Designing a nanobody against an archaeal glutaredoxin domain

A proline at the start of a helix marks the binding site on our target, a glutaredoxin domain-containing protein from Archaea. The site follows that helix and takes in neighboring loops, mixing nonpolar and acidic side chains. Every structure and binding change described here comes from computation, and none has been observed in an experiment.

Target sequence: MDVTIYTKKDCDRCKAMKEFLNKYDISYTEKDIMNPEVGSELVKNDYITEHFCDENECIVITPVINIDGKWMYKEFFGINGFAEYRAKRFFNIG

Starting nanobody: EVQLVESGGGLVQPGGSLRLSCAASGRTFSTYAMAWFRQAPGQEREFVAGINKSGSETLYADSVRGRFTNSRDNSKNTLYLQMNSLRAEDTAVYYCAAVRGWLPDFVTRAMYWAYWGQGTLVTVSS

Folding the sequences together gives this model.
């Protein structure tokens, strides 16, 4: 399972996701969207521009998550932020 | 997916004005953030002005702020650069550029932009 998370500084949702992955020893690659190469990669991706951007700005919500080539957000986050029960279900954690 | 064609370049005296246009075709213009860059001989492309998809935010290089106005007309699929109070150092090939997303911290970098026009030459000379 190839987990990549795209994060930024001072992001509580990012912190919550990383704390979960670390707690259950799930390996991941972290990419900082404030790195211009990372930001450029994301804004050239049609899925990202369709789902993570609005009419004014791109990457309006973080973290952006890619697992085995699939872009994800709602699998881990609900109305109240990080949803640990969704994450446990996704990673098959008892 | 978008093709960009600049026009409006030419020879102008210092203090003069020019209006550049960038006509877009292909994919819907309103889905792109847009920018102007320029390149003088022997130099790298330099950011001039950028504008987000809605037109609600514009950014300018310090060297052109107050003299140039970047605007867009989404109904005509056209980006404009009104250049006033032109100086010899404004001489360059001007390019329009497009990308699907607006990240204001990165838009001044040429590598950020996905689609480019072929350019239009502006010469400011007495």
């Amino acid at each position: 399972m190839d987990v990549t998370i795209y994060t930024k500084k001072d992001c509580d949702r990012c912190k919550a996701m990383k704390e979960f992955l670390n707690k259950y020893d799930i390996s991941y690659t972290e990419k900082d969207i404030m790195n211009p190469e990372v930001g450029s990669e994301l804004v050239k991706n049609d899925y990202i521009t369709e789902h993570f951007c609005d009419e004014n700005e791109c990457i309006v919500i973080t973290p952006v998550i890619n697992i085995d080539g699939k872009w994800m957000y709602k699998e881990f986050f609900g109305i109240n932020g990080f949803a640990e029960y969704r994450a446990k279900r996704f990673f098959n954690i008892g | 997916e978008v093709q960009l064609v600049e026009s409006g370049g030419g020879l102008v005296q210092p203090g003069g004005s020019l209006r550049l246009s960038c006509a877009a075709s292909g994919r819907t213009f309103s889905t792109y953030a847009m920018a102007w860059f320029r390149q003088a001989p022997g130099q790298e492309r330099e950011f001039v002005a950028g504008i987000n998809k809605s037109g609600s935010e514009t950014l300018y290089a310090d060297s052109v702020r107050g003299r140039f106005t970047n605007s867009r007309d989404n109904s005509k699929n056209t980006l404009y650069l009104q250049m006033n109070s032109l100086r010899a150092e404004d001489t360059a090939v001007y390019y329009c550029a497009a990308v699907r997303g607006w990240l204001p911290d990165f838009v001044t970098r040429a590598m950020y932009w996905a689609y480019w026009g072929q350019g239009t030459l502006v010469t400011v000379s007495s």

Numbering is sequential along each chain, without an antibody numbering scheme. Substitutions are always in the binder, whose binding loops are called CDR1, CDR2 and CDR3. Each variant is compared with the working design, the best one so far.

In CDR3, Arg100 forms salt bridges with the target's Asp46 and Glu50, and both hydrogen-bonds to and rests against its Thr49. Does Arg100 to His enhance predicted affinity?

Result: No, it diminishes it. The variant has no reliable modelled placement. Histidine is shorter and mostly uncharged, so it probably cannot sustain the salt bridges.

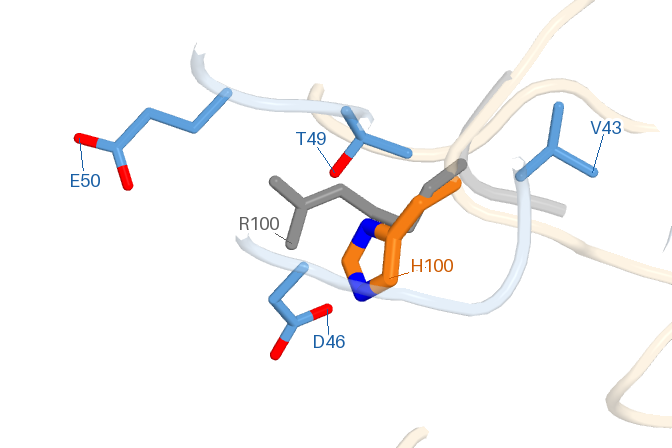
Arg100 to His, with the old side chain in gray, the new one in orange and the target's Val43, Asp46, Thr49 and Glu50 in blue. Dashes in these pictures mark polar contacts in a single prediction; a bond that most other predictions lack is treated as absent in the text.

Asp105, also in CDR3, only grazes the target's Met34. Is Asp105 to Gly likely to harm binding?

Result: Yes, it is predicted to be harmful, and the binder's position becomes uncertain. So faint a contact does not explain the loss, though glycine may loosen this loop.

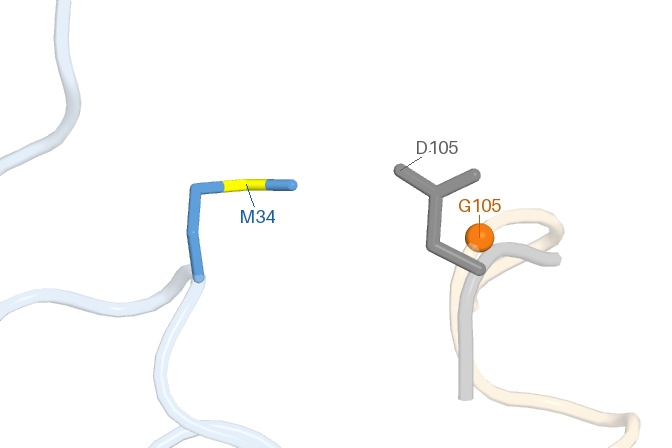
Asp105 to Gly beside the target's Met34.

Ser54 in CDR2 hydrogen-bonds to the target's Asn56. Does Ser54 to Thr gain or lose affinity?

Result: Neither; predicted affinity is conserved. Threonine keeps the bond and adds contact with the target's Glu55, while the binder's Trp102 and Leu103 lose contact with the target's Asn56 and Cys58, respectively. These changes may cancel. Serine stays.

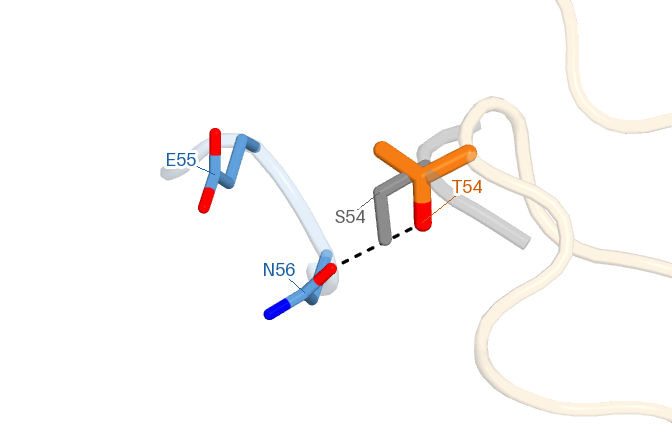
Ser54 to Thr with the target's Glu55 and Asn56.

Arg27 in CDR1 makes a salt bridge with the target's Asp46. Does Arg27 to His make a weaker binder?

Result: Yes, weaker by prediction, with no dependable binding geometry. Histidine again seems a poor stand-in for a long, positive side chain near this acid.

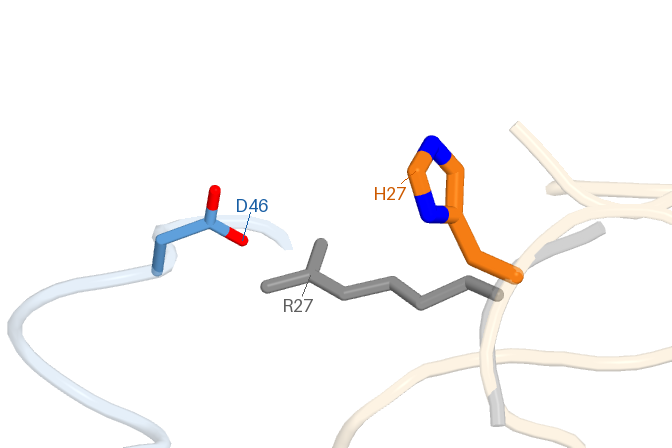
Arg27 to His near the target's Asp46.

Arg100 still reaches the target's Asp46, Thr49 and Glu50. Does Arg100 to Thr enhance affinity over the working design?

Result: No, computed affinity is diminished and the complex is poorly defined. Threonine can hydrogen-bond but, like histidine, lacks arginine's reach and steady charge, which probably matter here.

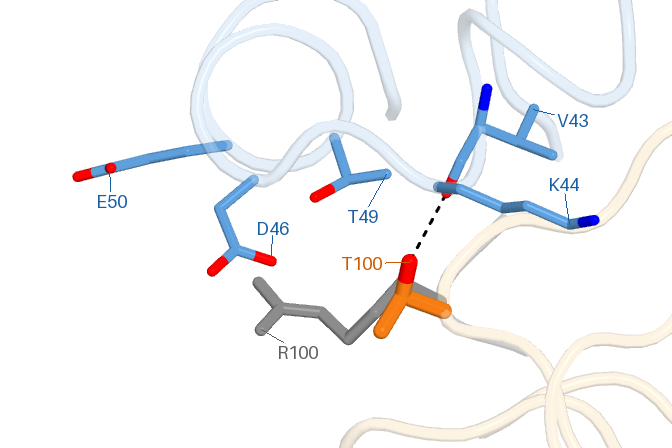
Arg100 to Thr with the target's Val43, Lys44, Asp46, Thr49 and Glu50.

In CDR2, Asn52 hydrogen-bonds to the backbone of the target's Asn56, and Ser56 bonds to the same residue. Asp105 skims the target's Met34. Is combining Asn52 to Gly, Ser56 to Asn and Asp105 to Ser likely to be harmful?

Result: Yes, harm is predicted, and no convincing arrangement emerges. Glycine cannot supply asparagine's side-chain hydrogen bond, but any of the substitutions could be responsible.

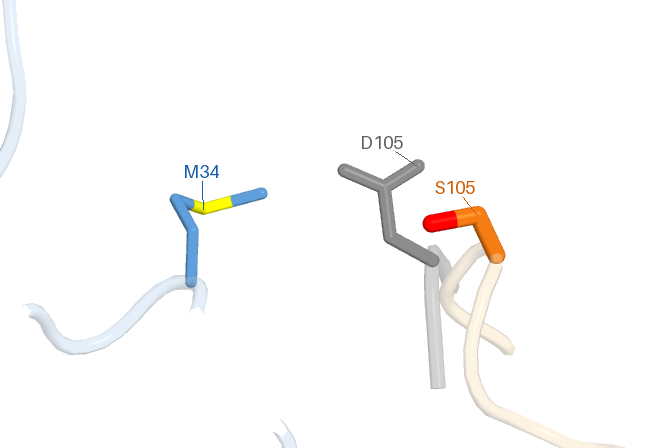
Asp105 to Ser beside the target's Met34.

Lys53 in CDR2 bonds to the backbone of the target's Asp54 and leans on its Glu55. In CDR3, Asp105 brushes the target's Met34, and Tyr112 covers its Ser40 and Val43. Does a variant with Lys53 to His, Asp105 to Ile and Tyr112 to Ser gain or lose affinity?

Result: It loses predicted affinity and cannot be placed with confidence. Removing a charge near acids or a ring from the helix could each be costly, but the effects cannot be separated.

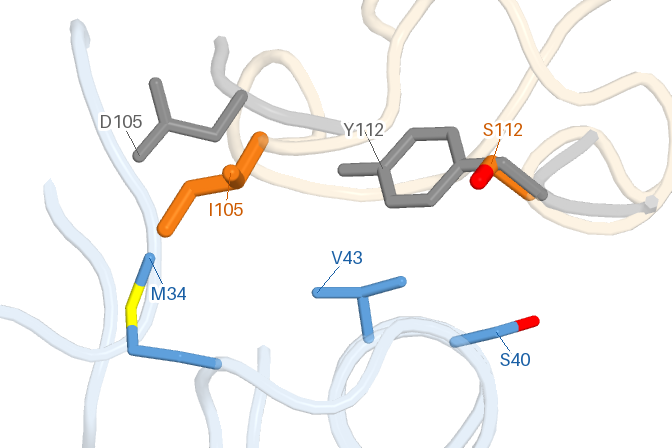
Asp105 to Ile and Tyr112 to Ser, overlaid on the working design's pose, with the target's Met34, Ser40 and Val43.

Tyr112 lies against the target's Ser40 and Val43. Does Tyr112 to Phe weaken the binder?

Result: Not weaker, just equivalent in the prediction. Phenylalanine touches the same residues, suggesting that the ring matters more than the hydroxyl. Tyrosine stays.

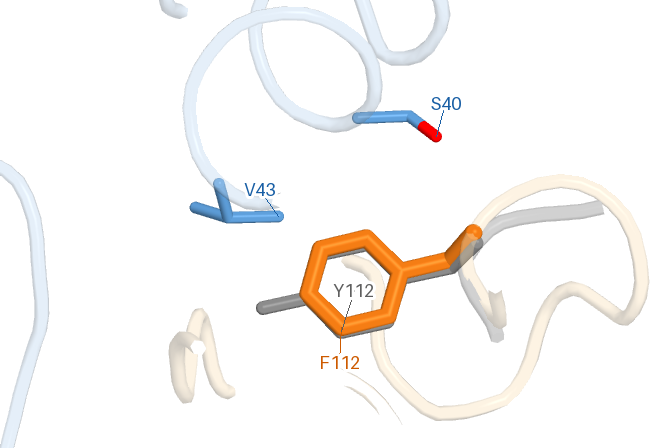
Tyr112 to Phe against the target's Ser40 and Val43.

Phe106 in CDR3 spreads over the target's Ile33, Met34, Asn35, Pro36 and Gly39. Does Phe106 to Asp enhance affinity?

Result: No, predicted affinity is diminished, and the docking is uncertain. A small, charged side chain probably suits this largely nonpolar patch poorly.

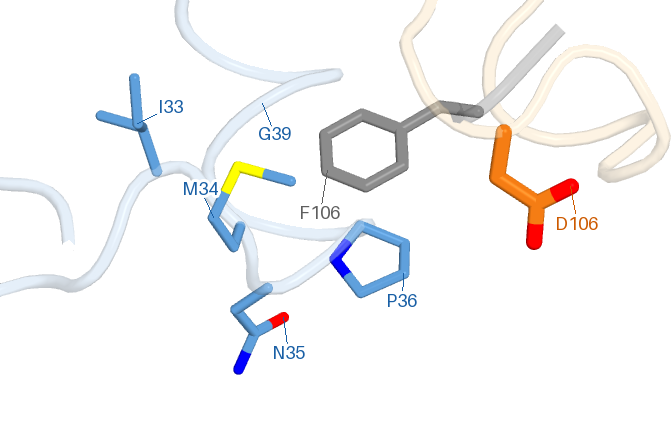
Phe106 to Asp, overlaid on the working design's pose, with the target's Ile33, Met34, Asn35, Pro36 and Gly39.

In CDR3, Gly101 scarcely meets the target's Val43, Thr49 and Cys58. Leu103 contacts the target's Gly39, Val43, Cys58 and Ile59, and Phe106 covers the patch around its Pro36. Is combining Gly101 to Ala, Leu103 to Ile and Phe106 to Leu likely to be harmful?

Result: No, it is predicted to be beneficial, and this becomes the working design. Ala101 nestles against the target's Val43 and Cys58, Ile103 keeps leucine's partners except Ile59, and Leu106 touches Met34, Asn35 and Pro36. The binder's Arg100, Tyr112 and Glu57 gain contact with the target's Val43, Gly39 and Glu57, respectively. Meanwhile, the binder's Ser54 and Trp102 let go of the target's Asn56, and Met111 loses its backbone bond to the target's Lys44. A snugger nonpolar fit may explain the gain, but no single substitution can take the credit.

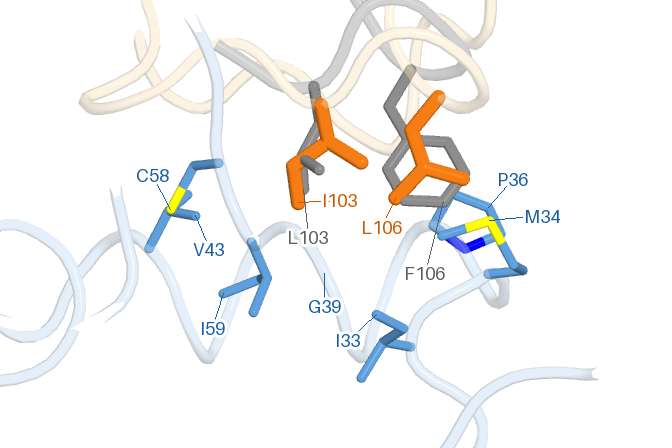
Phe106 to Leu and Leu103 to Ile with the target's Ile33, Met34, Pro36, Gly39, Val43, Cys58 and Ile59.

Ser56 bonds to the target's Asn56, and Arg109 in CDR3 rests on its Pro36. Tyr112 now lines the target helix at Pro36, Gly39, Ser40 and Val43, with a backbone hydrogen bond to Ser40. Does a variant with Ser56 to Arg, Arg109 to Tyr and Tyr112 to Arg gain or lose affinity?

Result: It loses a great deal of predicted affinity and has no trustworthy placement. Crowding in CDR2 or disrupted packing along the helix could be the cause.

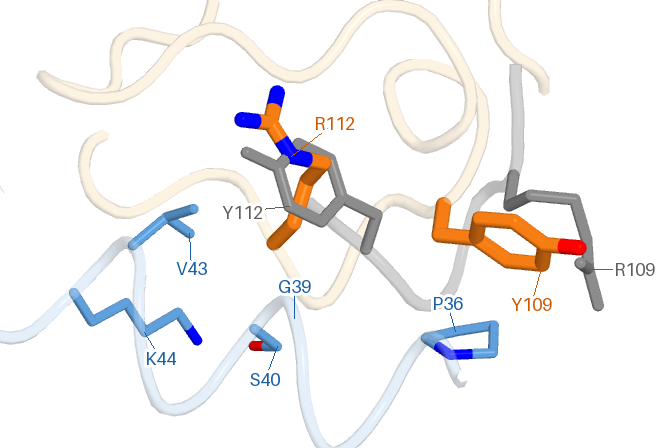
Tyr112 to Arg and Arg109 to Tyr with the target's Pro36, Gly39, Ser40, Val43 and Lys44.

Asp105 now presses against the target's Met34. Does Asp105 to Leu make a weaker binder?

Result: Yes, it is predicted to be weaker. Leucine keeps that contact, and the binder's Ser54 regains its bond to the target's Asn56, so the contacts do not explain the decline.

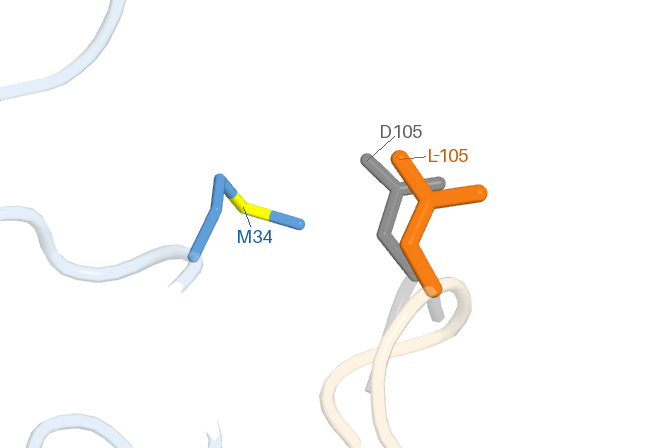
Asp105 to Leu against the target's Met34.

With Asp105 still against the target's Met34, does Asp105 to Gly enhance affinity over the present working design?

Result: Yes, predicted affinity is enhanced, and glycine is carried forward. It hardly reaches Met34, the binder's Asn52 loses its bond to the target's Asn56, and the binder's Glu57 stops packing against the target's Glu57. The contacts offer no clear reason for a gain. The same substitution hurt the starting design, so its effect seems to depend on the surrounding loop, now altered at positions 101, 103 and 106.

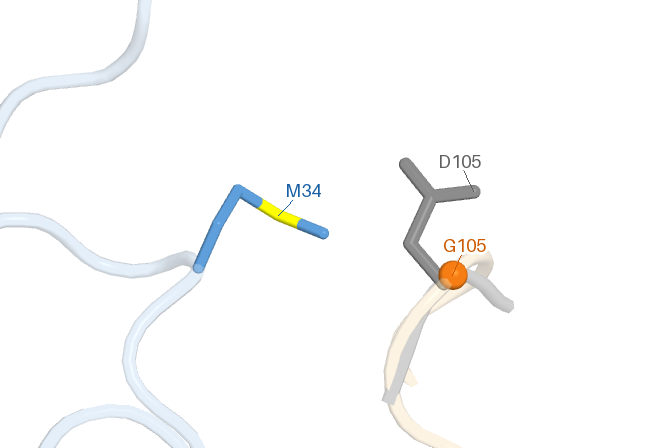
Asp105 to Gly next to the target's Met34.

Leu106 sits on the target's Met34 and Pro36. Is Leu106 to Thr likely to harm binding?

Result: Yes, severe harm is predicted, with no clear bound position. Threonine is shorter and more polar, and probably covers this patch inadequately.

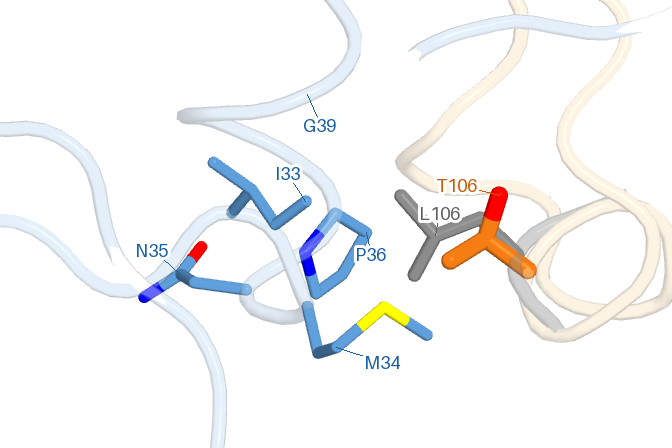
Leu106 to Thr, overlaid on the working design's pose, with the target's Ile33, Met34, Asn35, Pro36 and Gly39.

Tyr112 runs along the target's Pro36, Gly39, Ser40 and Val43. Does Tyr112 to Arg alone gain or lose affinity?

Result: It loses predicted affinity heavily, and the complex is unresolved. A flexible, charged chain probably cannot replace a flat ring against these uncharged residues. This substitution may also account for much of the loss in the earlier combination containing it.

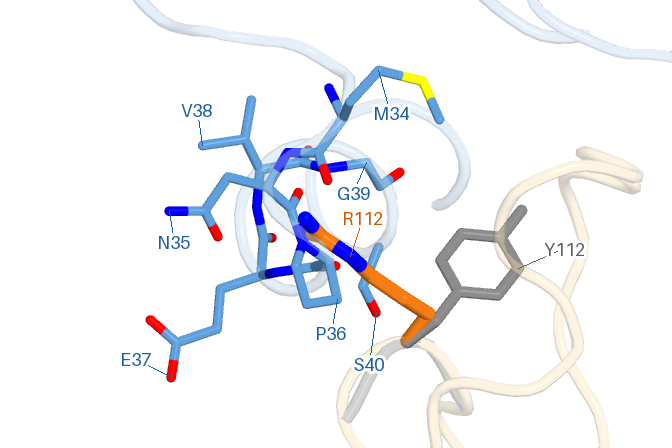
Tyr112 to Arg, overlaid on the working design's pose, with the target's Met34 through Ser40.

Leu106 remains in contact with the target's Met34 and Pro36. Does Leu106 to Trp make a weaker binder?

Result: Yes, far weaker by prediction, without a credible fit. Tryptophan is hydrophobic but probably too bulky for a spot that has accommodated leucine and phenylalanine.

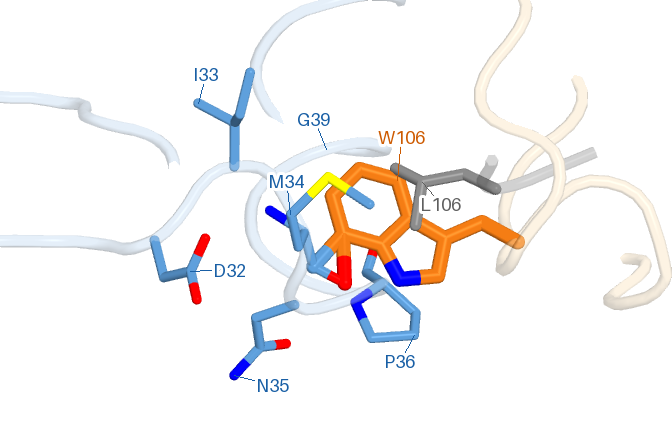
Leu106 to Trp with the target's Asp32 through Pro36 and Gly39.

The binder's Glu57, in CDR2, lies close to the target's Glu57, which is also negative. Does Glu57 to Ile enhance affinity?

Result: Yes, computed affinity is enhanced, and isoleucine is kept. It rests against the target's glutamate, and the binder's Asn52 recovers its bond to the backbone of the target's Asn56. Trading charge repulsion for packing is the likely reason.

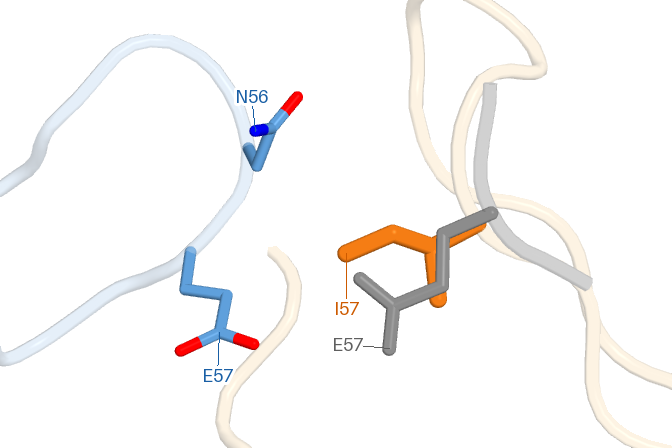
The binder's Glu57 to Ile with the target's Asn56 and Glu57.

This variant is the best design overall, carrying Glu57 to Ile, Gly101 to Ala, Leu103 to Ile, Asp105 to Gly and Phe106 to Leu. It is predicted to bind far better than the start, although confidence in its modelled interface is only moderate.

Final nanobody: EVQLVESGGGLVQPGGSLRLSCAASGRTFSTYAMAWFRQAPGQEREFVAGINKSGSITLYADSVRGRFTNSRDNSKNTLYLQMNSLRAEDTAVYYCAAVRAWIPGLVTRAMYWAYWGQGTLVTVSS

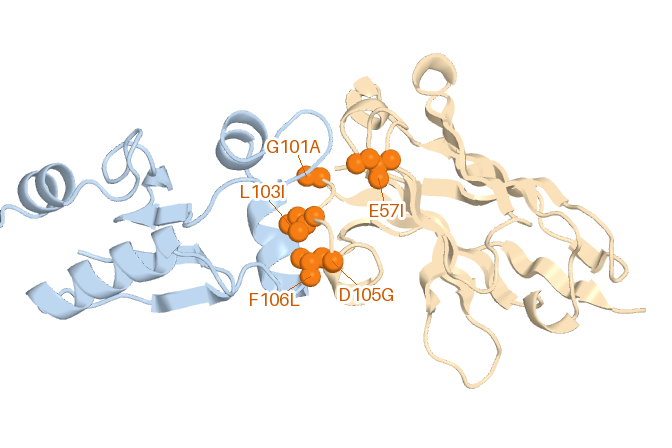
The whole final complex, with the target in pale blue, the binder in pale orange and the side chains that differ from the start as orange spheres.

The predictions favor a binder whose CDR3 lays well-sized nonpolar side chains along the target helix. Alanine at 101 and isoleucine at 103 meet the target's Val43 and Cys58, although they were only tested together with leucine at 106. Position 106 suits a medium-sized hydrophobic residue over the target's Met34 and Pro36, and position 112 suits an aromatic ring by its Gly39 and Ser40. The binder's Trp102, Pro104, Arg109 and Met111 also carry contacts, but none was tested alone.

Around this core, the predictions favor arginine at 100 for the target's Asp46, and arginine over histidine at 27. In CDR2, the best design keeps Asn52 and Ser56 as hydrogen-bond partners for the target's Asn56 and sets an uncharged isoleucine against the target's Glu57. Glycine at 105 is favored only in the remodelled loop. The choices to avoid are histidine or threonine at 100, polar or oversized residues at 106, leucine at 105, arginine at 112 and a negative charge facing the target's Glu57.